The target is a GNAT family N-acetyltransferase, a member of a group of enzymes that transfer acetyl groups from acetyl-CoA to their substrates.

Target sequence: MTAFREARSGDLEAVLRLYRQLQPGDPVVSDGADRAVFERILSSTGLHLFVLEMDGVVVATTYLNVIPNITRSASSYAVIENVVVDEALRGTGLGKRIMEGTLRAAWGVGCYKAMLMTGSSRPATHAFYRACGFEAGVKTAYLARPS

The site spans two helical stretches of the target and their neighbouring loops, and the binder is a helical miniprotein of 78 residues.

Starting binder sequence: SEPLTASQRQAVVEVIEEGLAEGDLEDIQELLDEMGEESFSLVSPEAGDTYNQIKAAYKAGDDETYKALLREFIELLR

Structure prediction before any mutation:
Amino acid sequence: MTAFREARSGDLEAVLRLYRQLQPGDPVVSDGADRAVFERILSSTGLHLFVLEMDGVVVATTYLNVIPNITRSASSYAVIENVVVDEALRGTGLGKRIMEGTLRAAWGVGCYKAMLMTGSSRPATHAFYRACGFEAGVKTAYLARPS
Amino acid sequence: SEPLTASQRQAVVEVIEEGLAEGDLEDIQELLDEMGEESFSLVSPEAGDTYNQIKAAYKAGDDETYKALLREFIELLR
């Protein structure tokens, strides 16, 4: 049985396991900062860390950021980050399922759009997002980093 | 869930056509794995059935059957 839900306090290790697949080179946080940030996300009204749970195991996650906005009749917009499906569970459609749940949540709170960015050049990645209803090339992304 | 729109179906068709032309079967199957059977069963029962046959052929390493099924699949999605 597969269920779409918000992450809970007990899900940190499962979420971190998935994040290591997404960014295998990320440094390990040793001072508890990741727990502190995780709990802050769970307690924040506009931040939604979603998971898919299959047979008691967390197998996919997304991070929906709902951003208050004054324009567009005061409608929020959303940014989706950290999309990952457990690599061991390929072939089960989990990517489409968690993205559908994530977008449904965004629409349910009145977002007039949802955006994501990918550094991937893989045709499959781009086609997947298009099949989820995203349009590519609508905007140009600019990135700045701290000096 | 809702059936894939014509635009969404076309995105899948394009990856399949490109992968077949370039021999990148892994890229095709990565997309199909993320979409899952339900996405295609909502288009038609035939598309759902063909999806499952494609998955089985890929797992079996039967590239000739895999490619033939993909060509049928494209027509079911158009």

On the target, one part of the site runs from Arg90 and Gly91 to Lys96 and Glu100. The other is a largely nonpolar patch of Pro123, Ala124, Ala127, Phe128 and Ala131, flanked by Arg122 and Arg130. The binder's first helix lies against this patch, while its second reaches across both parts.

All structures and effects on binding here are a prediction model's best guesses, not measurements. Each variant is made from the baseline, the best design so far, and its mutations carry forward only if it becomes the new baseline.

## Variant 1: K55R

K55R, in the binder's fourth helix, is predicted to leave binding about the same. Like lysine, arginine rests against the target's Gly91 and hydrogen-bonds to its backbone, so either long, basic side chain seems able to do the job. A salt bridge appears between binder Glu34 and target Arg90 without evident benefit, and the baseline keeps Lys55.

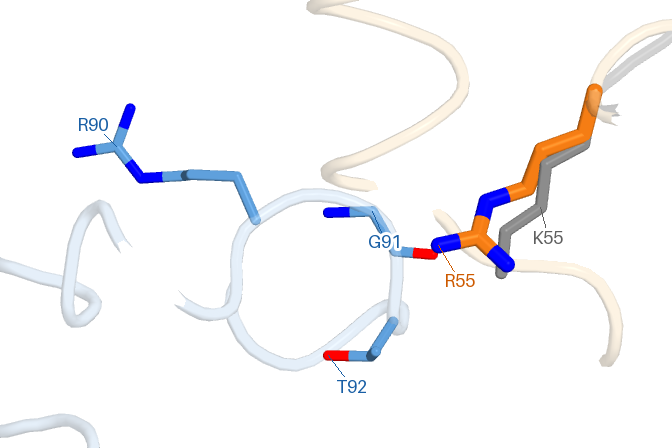
K55R near target Arg90, Gly91 and Thr92, with the old side chain in gray, the new one in orange and target residues in blue. These views use one predicted model apiece and draw its polar contacts as dashes; the discussion ignores those that don't recur across predictions.

## Variant 2: L4A and E18D

Together, L4A in the opening loop and E18D in the first helix are expected to reduce affinity. In the baseline, Leu4 grazes the target's Lys96 and Ala131, and Glu18 just reaches its Pro123. With both side chains shortened, the binder cannot be placed reliably. These light contacts may matter, or the binder's own fold may suffer, but neither mutation can be singled out.

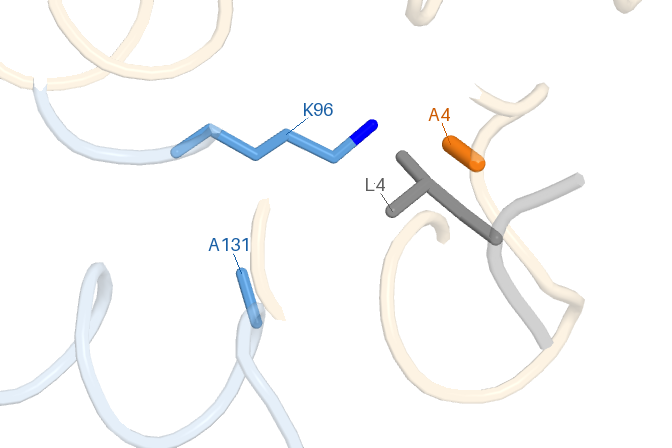
L4A beside target Lys96 and Ala131.

## Variant 3: A11Y and D33T

A variant with A11Y in the first helix and D33T in the second is predicted to bind more weakly. Binder Ala11 originally sits against target Arg130. Binder Asp33 lies against the target's Arg90 and Gly91, forming a salt bridge with the arginine and a backbone hydrogen bond with Gly93. The variant's position on the target is uncertain, so lost charge pairing and crowding by tyrosine are only possible explanations.

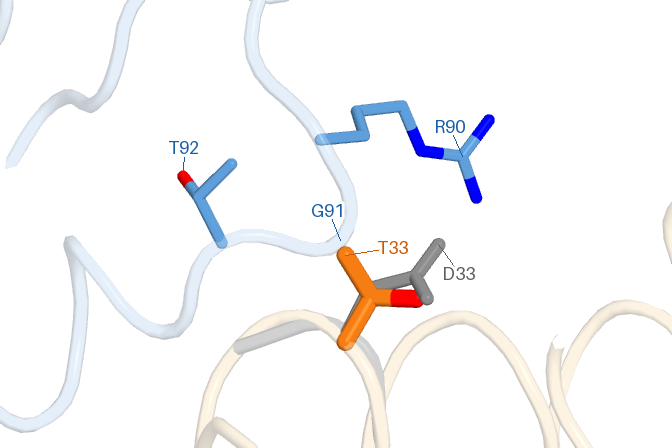
D33T, overlaid on the baseline's pose, near target Arg90, Gly91 and Thr92.

## Variant 4: E30Q and E34L

E30Q and E34L, both in the second helix, are expected to enhance affinity greatly. Binder Glu30 forms a salt bridge with target Arg122, which glutamine replaces with a hydrogen bond. Binder Leu34, like the glutamate before it, touches target Phe128 and makes a backbone hydrogen bond with target Lys96.

The partners are the same, but the chemistry differs. Leucine is plausibly a better neighbour for an aromatic ring than a carboxylate, which is costly to remove from water, and glutamine keeps a polar link without a charge. The credit belongs to the pair, and both mutations enter the baseline.

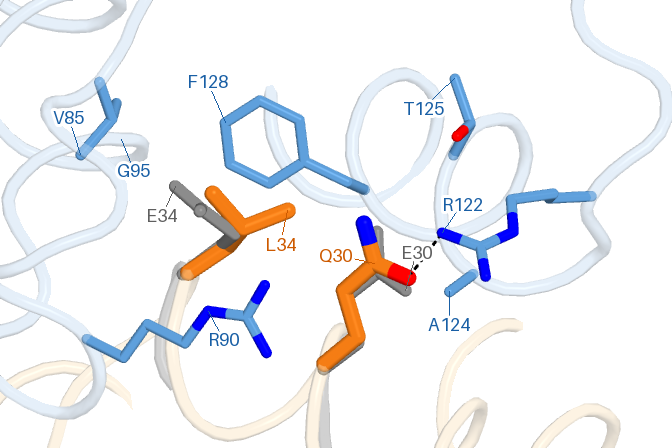
E34L and E30Q among target residues including Val85, Arg90, Arg122 and Phe128.

## Variant 5: V15I

V15I, in the first helix, is predicted to be harmful. Isoleucine meets the target's Pro123 and Ala127 just as valine does. Nearby, however, binder Ala11 loses contact with target Ala127 and binder Glu18 with target Pro123, although binder Met35 gains one with target Phe128. The larger branched side chain may nudge the first helix out of its close fit.

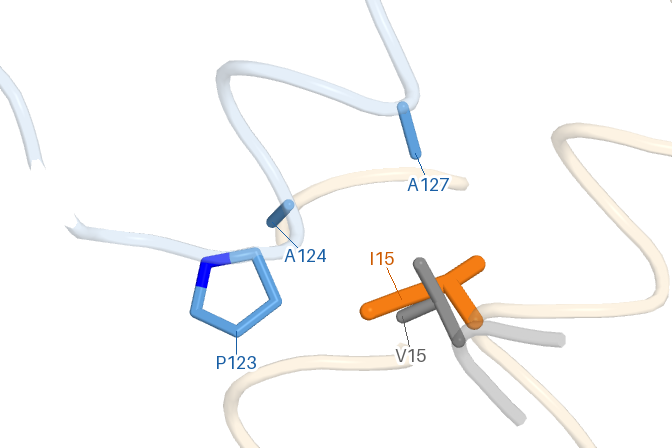
V15I facing target Pro123, Ala124 and Ala127.

## Variant 6: A68S

In the fifth helix, A68S is predicted to be harmless, though no improvement. Neither alanine nor serine makes a lasting contact with the target, so the added hydroxyl presumably has nothing to offer the interface. The baseline retains Ala68.

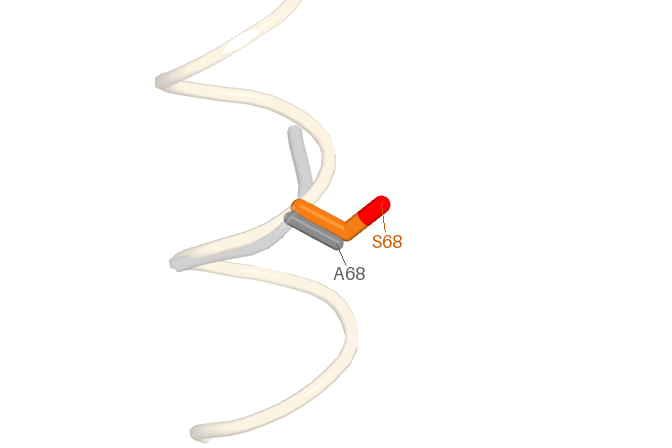
A68S, with no target residue near enough to be drawn.

## Variant 7: V15H

With V15H in the first helix, the binder is predicted to bind much more tightly. Histidine keeps valine's contacts with the target's Pro123 and Ala127 and also reaches Ala124. Elsewhere, binder Gln8 gains target Gly133 and binder Met35 gains target Phe128, while the binder's Ala11, Glu18 and Leu31 lose the target's Ala127, Pro123 and Ala124, respectively.

Several of these shifts also accompany V15I, so they cannot alone explain either outcome. A likelier distinction is shape: the flat imidazole ring may cover this shallow surface better than a branched aliphatic group. His15 joins the baseline.

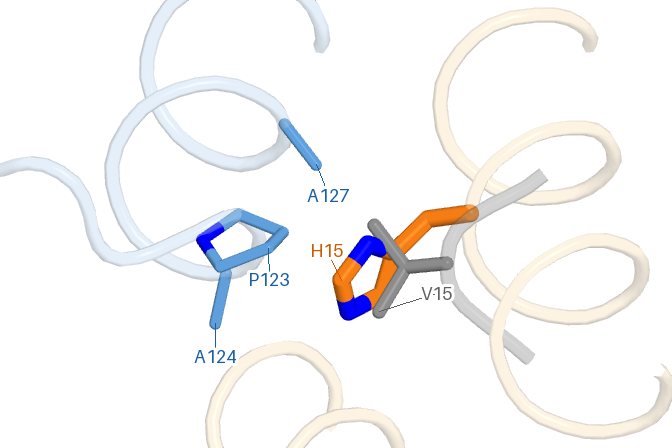
V15H facing target Pro123, Ala124 and Ala127.

## Variant 8: L31F

L31F, in the second helix, is expected to reduce affinity. Leucine touches the target's Ala127 and Phe128, and phenylalanine extends this to Ala124 and Ala131. At the same time, binder His15 loses its contact with Ala124. The two rings may compete for the same space, so that a wider footprint for one residue comes at its neighbour's expense.

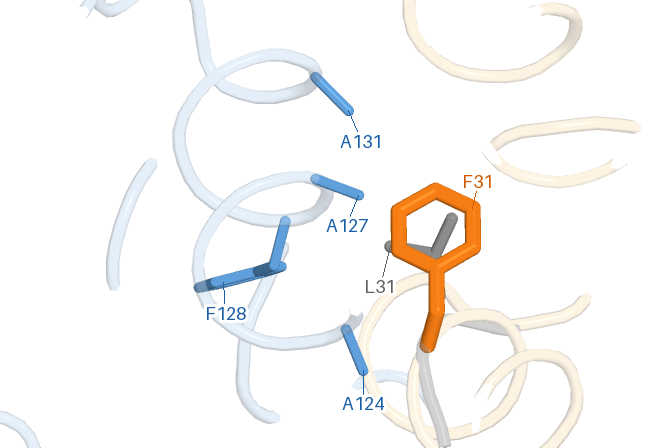
L31F against target Ala124, Ala127, Phe128 and Ala131.

## Variant 9: E2D

Predicted affinity is essentially unchanged by E2D in the opening loop. Both glutamate and aspartate only brush the target's Glu100. Shortening a peripheral side chain while keeping its charge probably alters little, and the mutation is not carried forward.

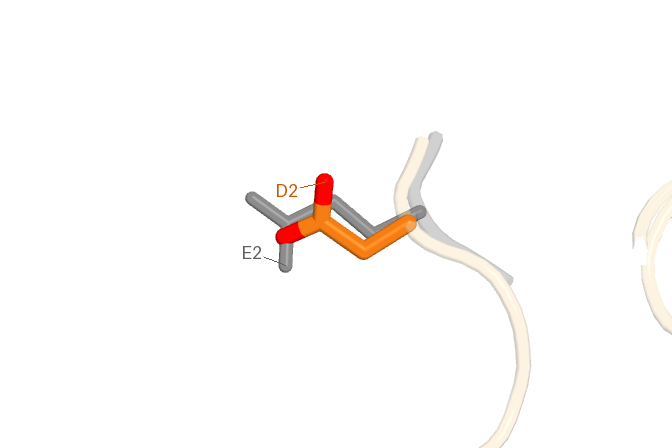
E2D, with no target residue within drawing range.

## Variant 10: D27W

D27W, in the second helix, gives a variant predicted to bind more weakly. In the baseline, Asp27 lies against the target's Pro123 and Ala124 and hydrogen-bonds to the backbone of Ala124. Tryptophan retains only the Pro123 contact, which suggests that its bulky indole cannot settle close to the start of this target helix.

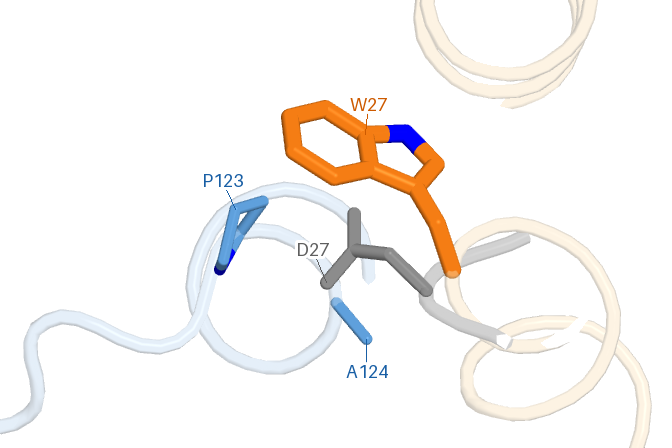
D27W beside target Pro123 and Ala124.

## Variant 11: Q8V and V12F

Combining Q8V and V12F in the first helix is predicted to be very harmful. Binder Gln8 contacts the target's Ala131 and Gly133, whereas valine reaches only Ala131. Binder Phe12 presses on Ala131, which Val12 merely skims. The binder's Gln30 and Leu31 gain contacts with target Ala124, but its Glu14 loses a salt bridge with target Arg130. The added ring may displace the helix, although the effect of losing glutamine cannot be separated out.

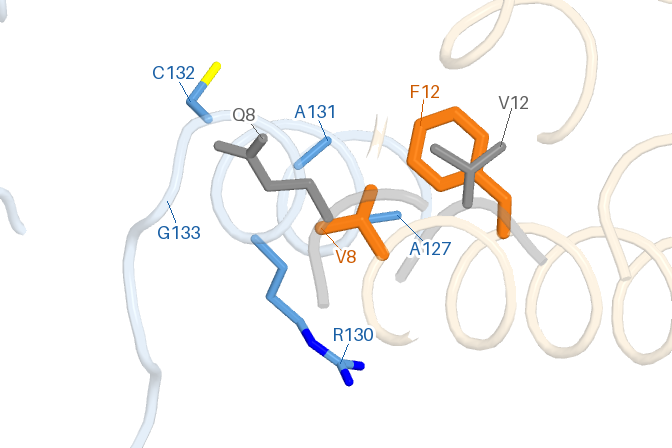
Q8V and V12F near target Ala127, Arg130, Ala131, Cys132 and Gly133.

## Variant 12: H15W

H15W, in the first helix, is expected to reduce affinity sharply. Tryptophan touches the same target residues as histidine: Pro123, Ala124 and Ala127. Binder Asp27, however, loses its contact with Pro123 and its hydrogen bond to the Ala124 backbone. The double ring is probably too large here and disturbs the surrounding fit, so flatness alone does not seem sufficient.

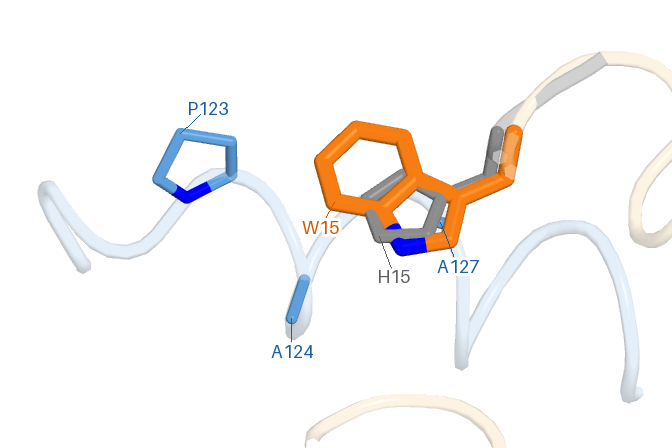
H15W facing target Pro123, Ala124 and Ala127.

## Variant 13: L31K

A binder carrying L31K in its second helix is predicted to bind far more weakly. Leucine sits against the target's Ala127 and Phe128, and with lysine no dependable bound arrangement emerges. The likely reason is the cost of burying a charged amino group against a nonpolar surface.

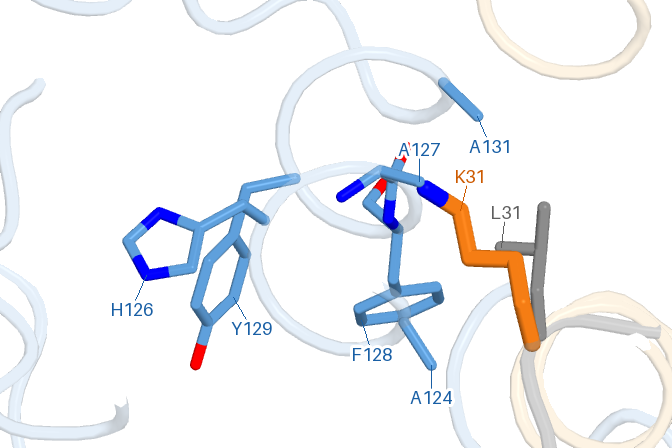
L31K, overlaid on the baseline's pose, near target residues including Ala124, Ala127, Phe128 and Ala131.

## Variant 14: Q8M and L31F

Pairing Q8M in the first helix with L31F in the second is predicted to be harmful. Methionine preserves glutamine's contacts with the target's Ala131 and Gly133. Binder Phe31 again spreads onto target Ala124 and Ala131, and binder His15 again loses Ala124. The resemblance to L31F alone suggests that phenylalanine is the problem and that methionine does not compensate.

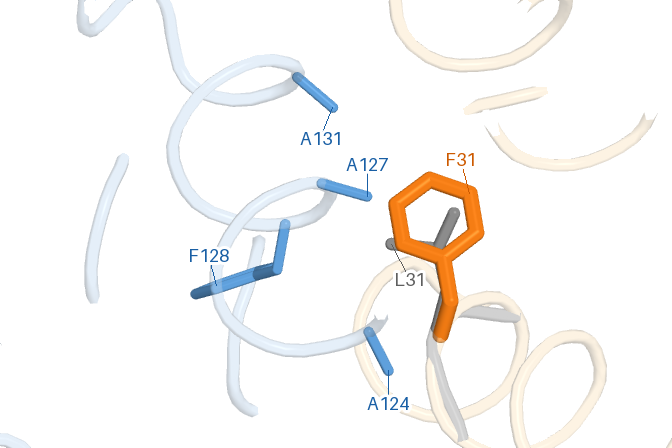
L31F in the double mutant, with target Ala124, Ala127, Phe128 and Ala131.

## Variant 15: D27Y and M35Q

The second-helix mutations D27Y and M35Q are expected to reduce affinity greatly. In the baseline, Asp27 meets the target's Pro123 and Ala124, while Met35 lies against its Lys96, Phe128 and Ala131. The variant has no clear placement on the target. Tyrosine may be too bulky, as tryptophan appears to be, and glutamine puts a polar amide into a mostly nonpolar contact; either or both could be responsible.

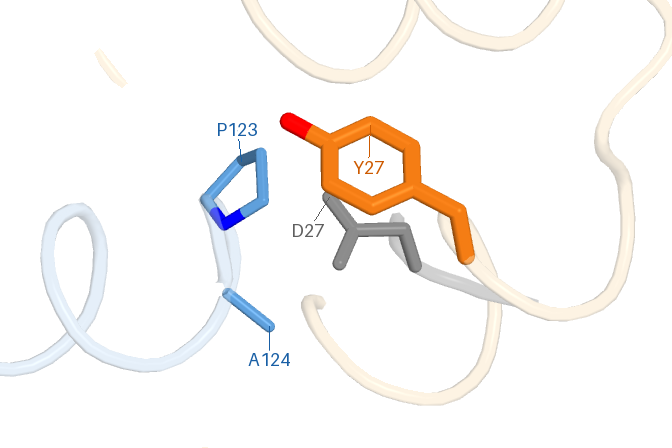
D27Y beside target Pro123 and Ala124.

## Variant 16: A11F

Much weaker binding is predicted for A11F in the first helix. Phenylalanine touches target Arg130, as alanine does, but the salt bridge between that arginine and binder Glu14 disappears. Positions 11 and 14 are about a helical turn apart, so a large ring at the first could well obstruct the second. This reading also fits the earlier variant containing A11Y.

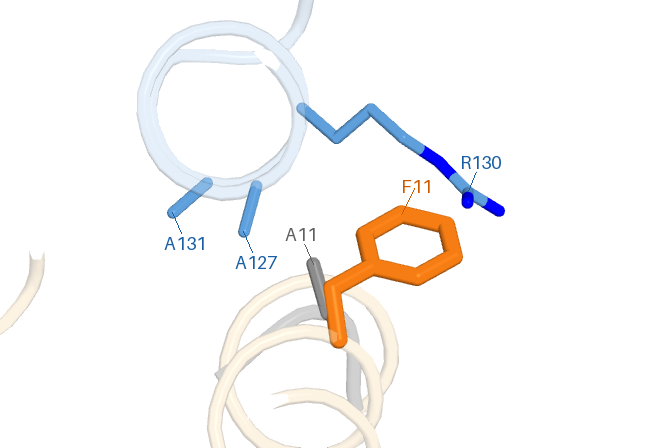
A11F near target Ala127, Arg130 and Ala131.

## Variant 17: V12Y

V12Y, also in the first helix, is predicted to be very harmful. Valine makes only glancing contact with target Ala131, and the tyrosine variant cannot be positioned with confidence. Taken with the variant containing V12F, this suggests that even a lightly contacting position can lack room for an aromatic ring.

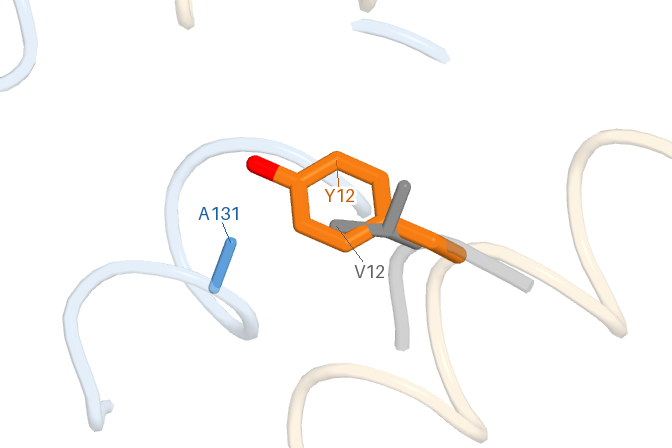
V12Y beside target Ala131.

## Variant 18: D27S

D27S, in the second helix, is expected to enhance affinity. Serine only grazes the target's Pro123 and Ala124, giving up aspartate's closer packing and its hydrogen bond to the Ala124 backbone. The contacts therefore do not explain the gain. A small, neutral side chain may simply be easier to accommodate than either a carboxylate or a large ring. Ser27 is carried into the baseline.

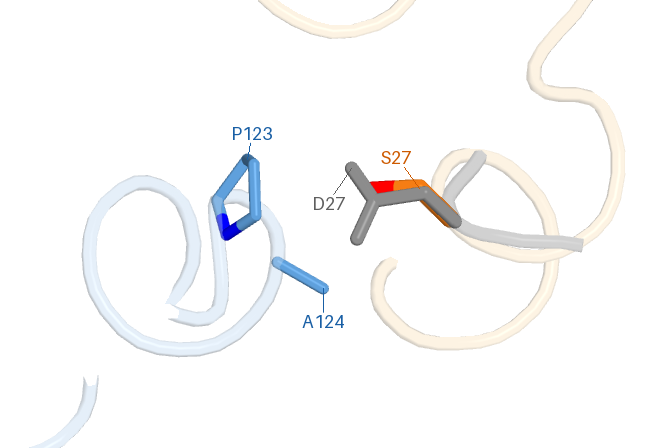
D27S beside target Pro123 and Ala124.

## The resulting design

The best design is variant 18, which combines V15H, D27S, E30Q and E34L. It is predicted to bind much more tightly than the starting binder, and its interface is modelled with confidence.

Final binder sequence: SEPLTASQRQAVVEHIEEGLAEGDLESIQQLLDLMGEESFSLVSPEAGDTYNQIKAAYKAGDDETYKALLREFIELLR

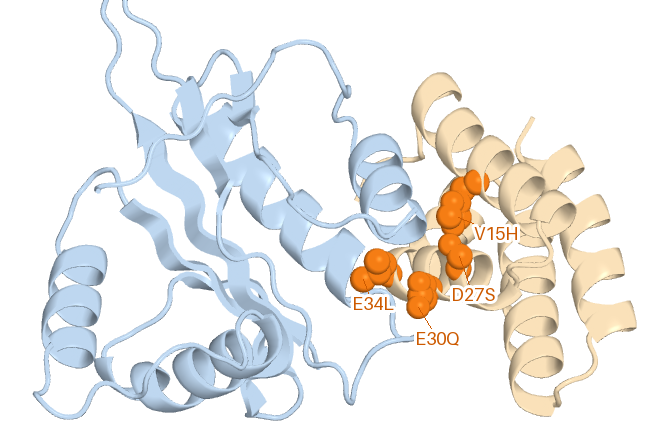
The final complex, with the target in pale blue, the binder in pale orange and the side chains that differ from the start as orange spheres.

The predictions favor a nonpolar centre, with the binder's Leu31, Leu34 and Met35 gathered around target Phe128. Beside it, they favor histidine at binder position 15, lying across the target's Pro123, Ala124 and Ala127, and a small serine at binder position 27. Replacing the acids at binder positions 30 and 34 with glutamine and leucine is also favored, though only the pair is tested.

Polar contacts surround this centre in the model. The binder's Glu14 pairs with target Arg130, its Gln30 with target Arg122 and its Ser1 with target Glu100. The binder's Gln8, Asp33 and Lys55 hydrogen-bond to the target backbone at Ala131, Gly93 and Gly91, respectively, with Asp33 using its own backbone. Arginine serves about as well as lysine at position 55.

The predictions disfavor large aromatic side chains at binder positions 11, 12, 27 and 31, isoleucine or tryptophan at 15, and lysine at 31. On this alanine-rich surface, they reward side chains of modest size that fit closely and leave room for their neighbours.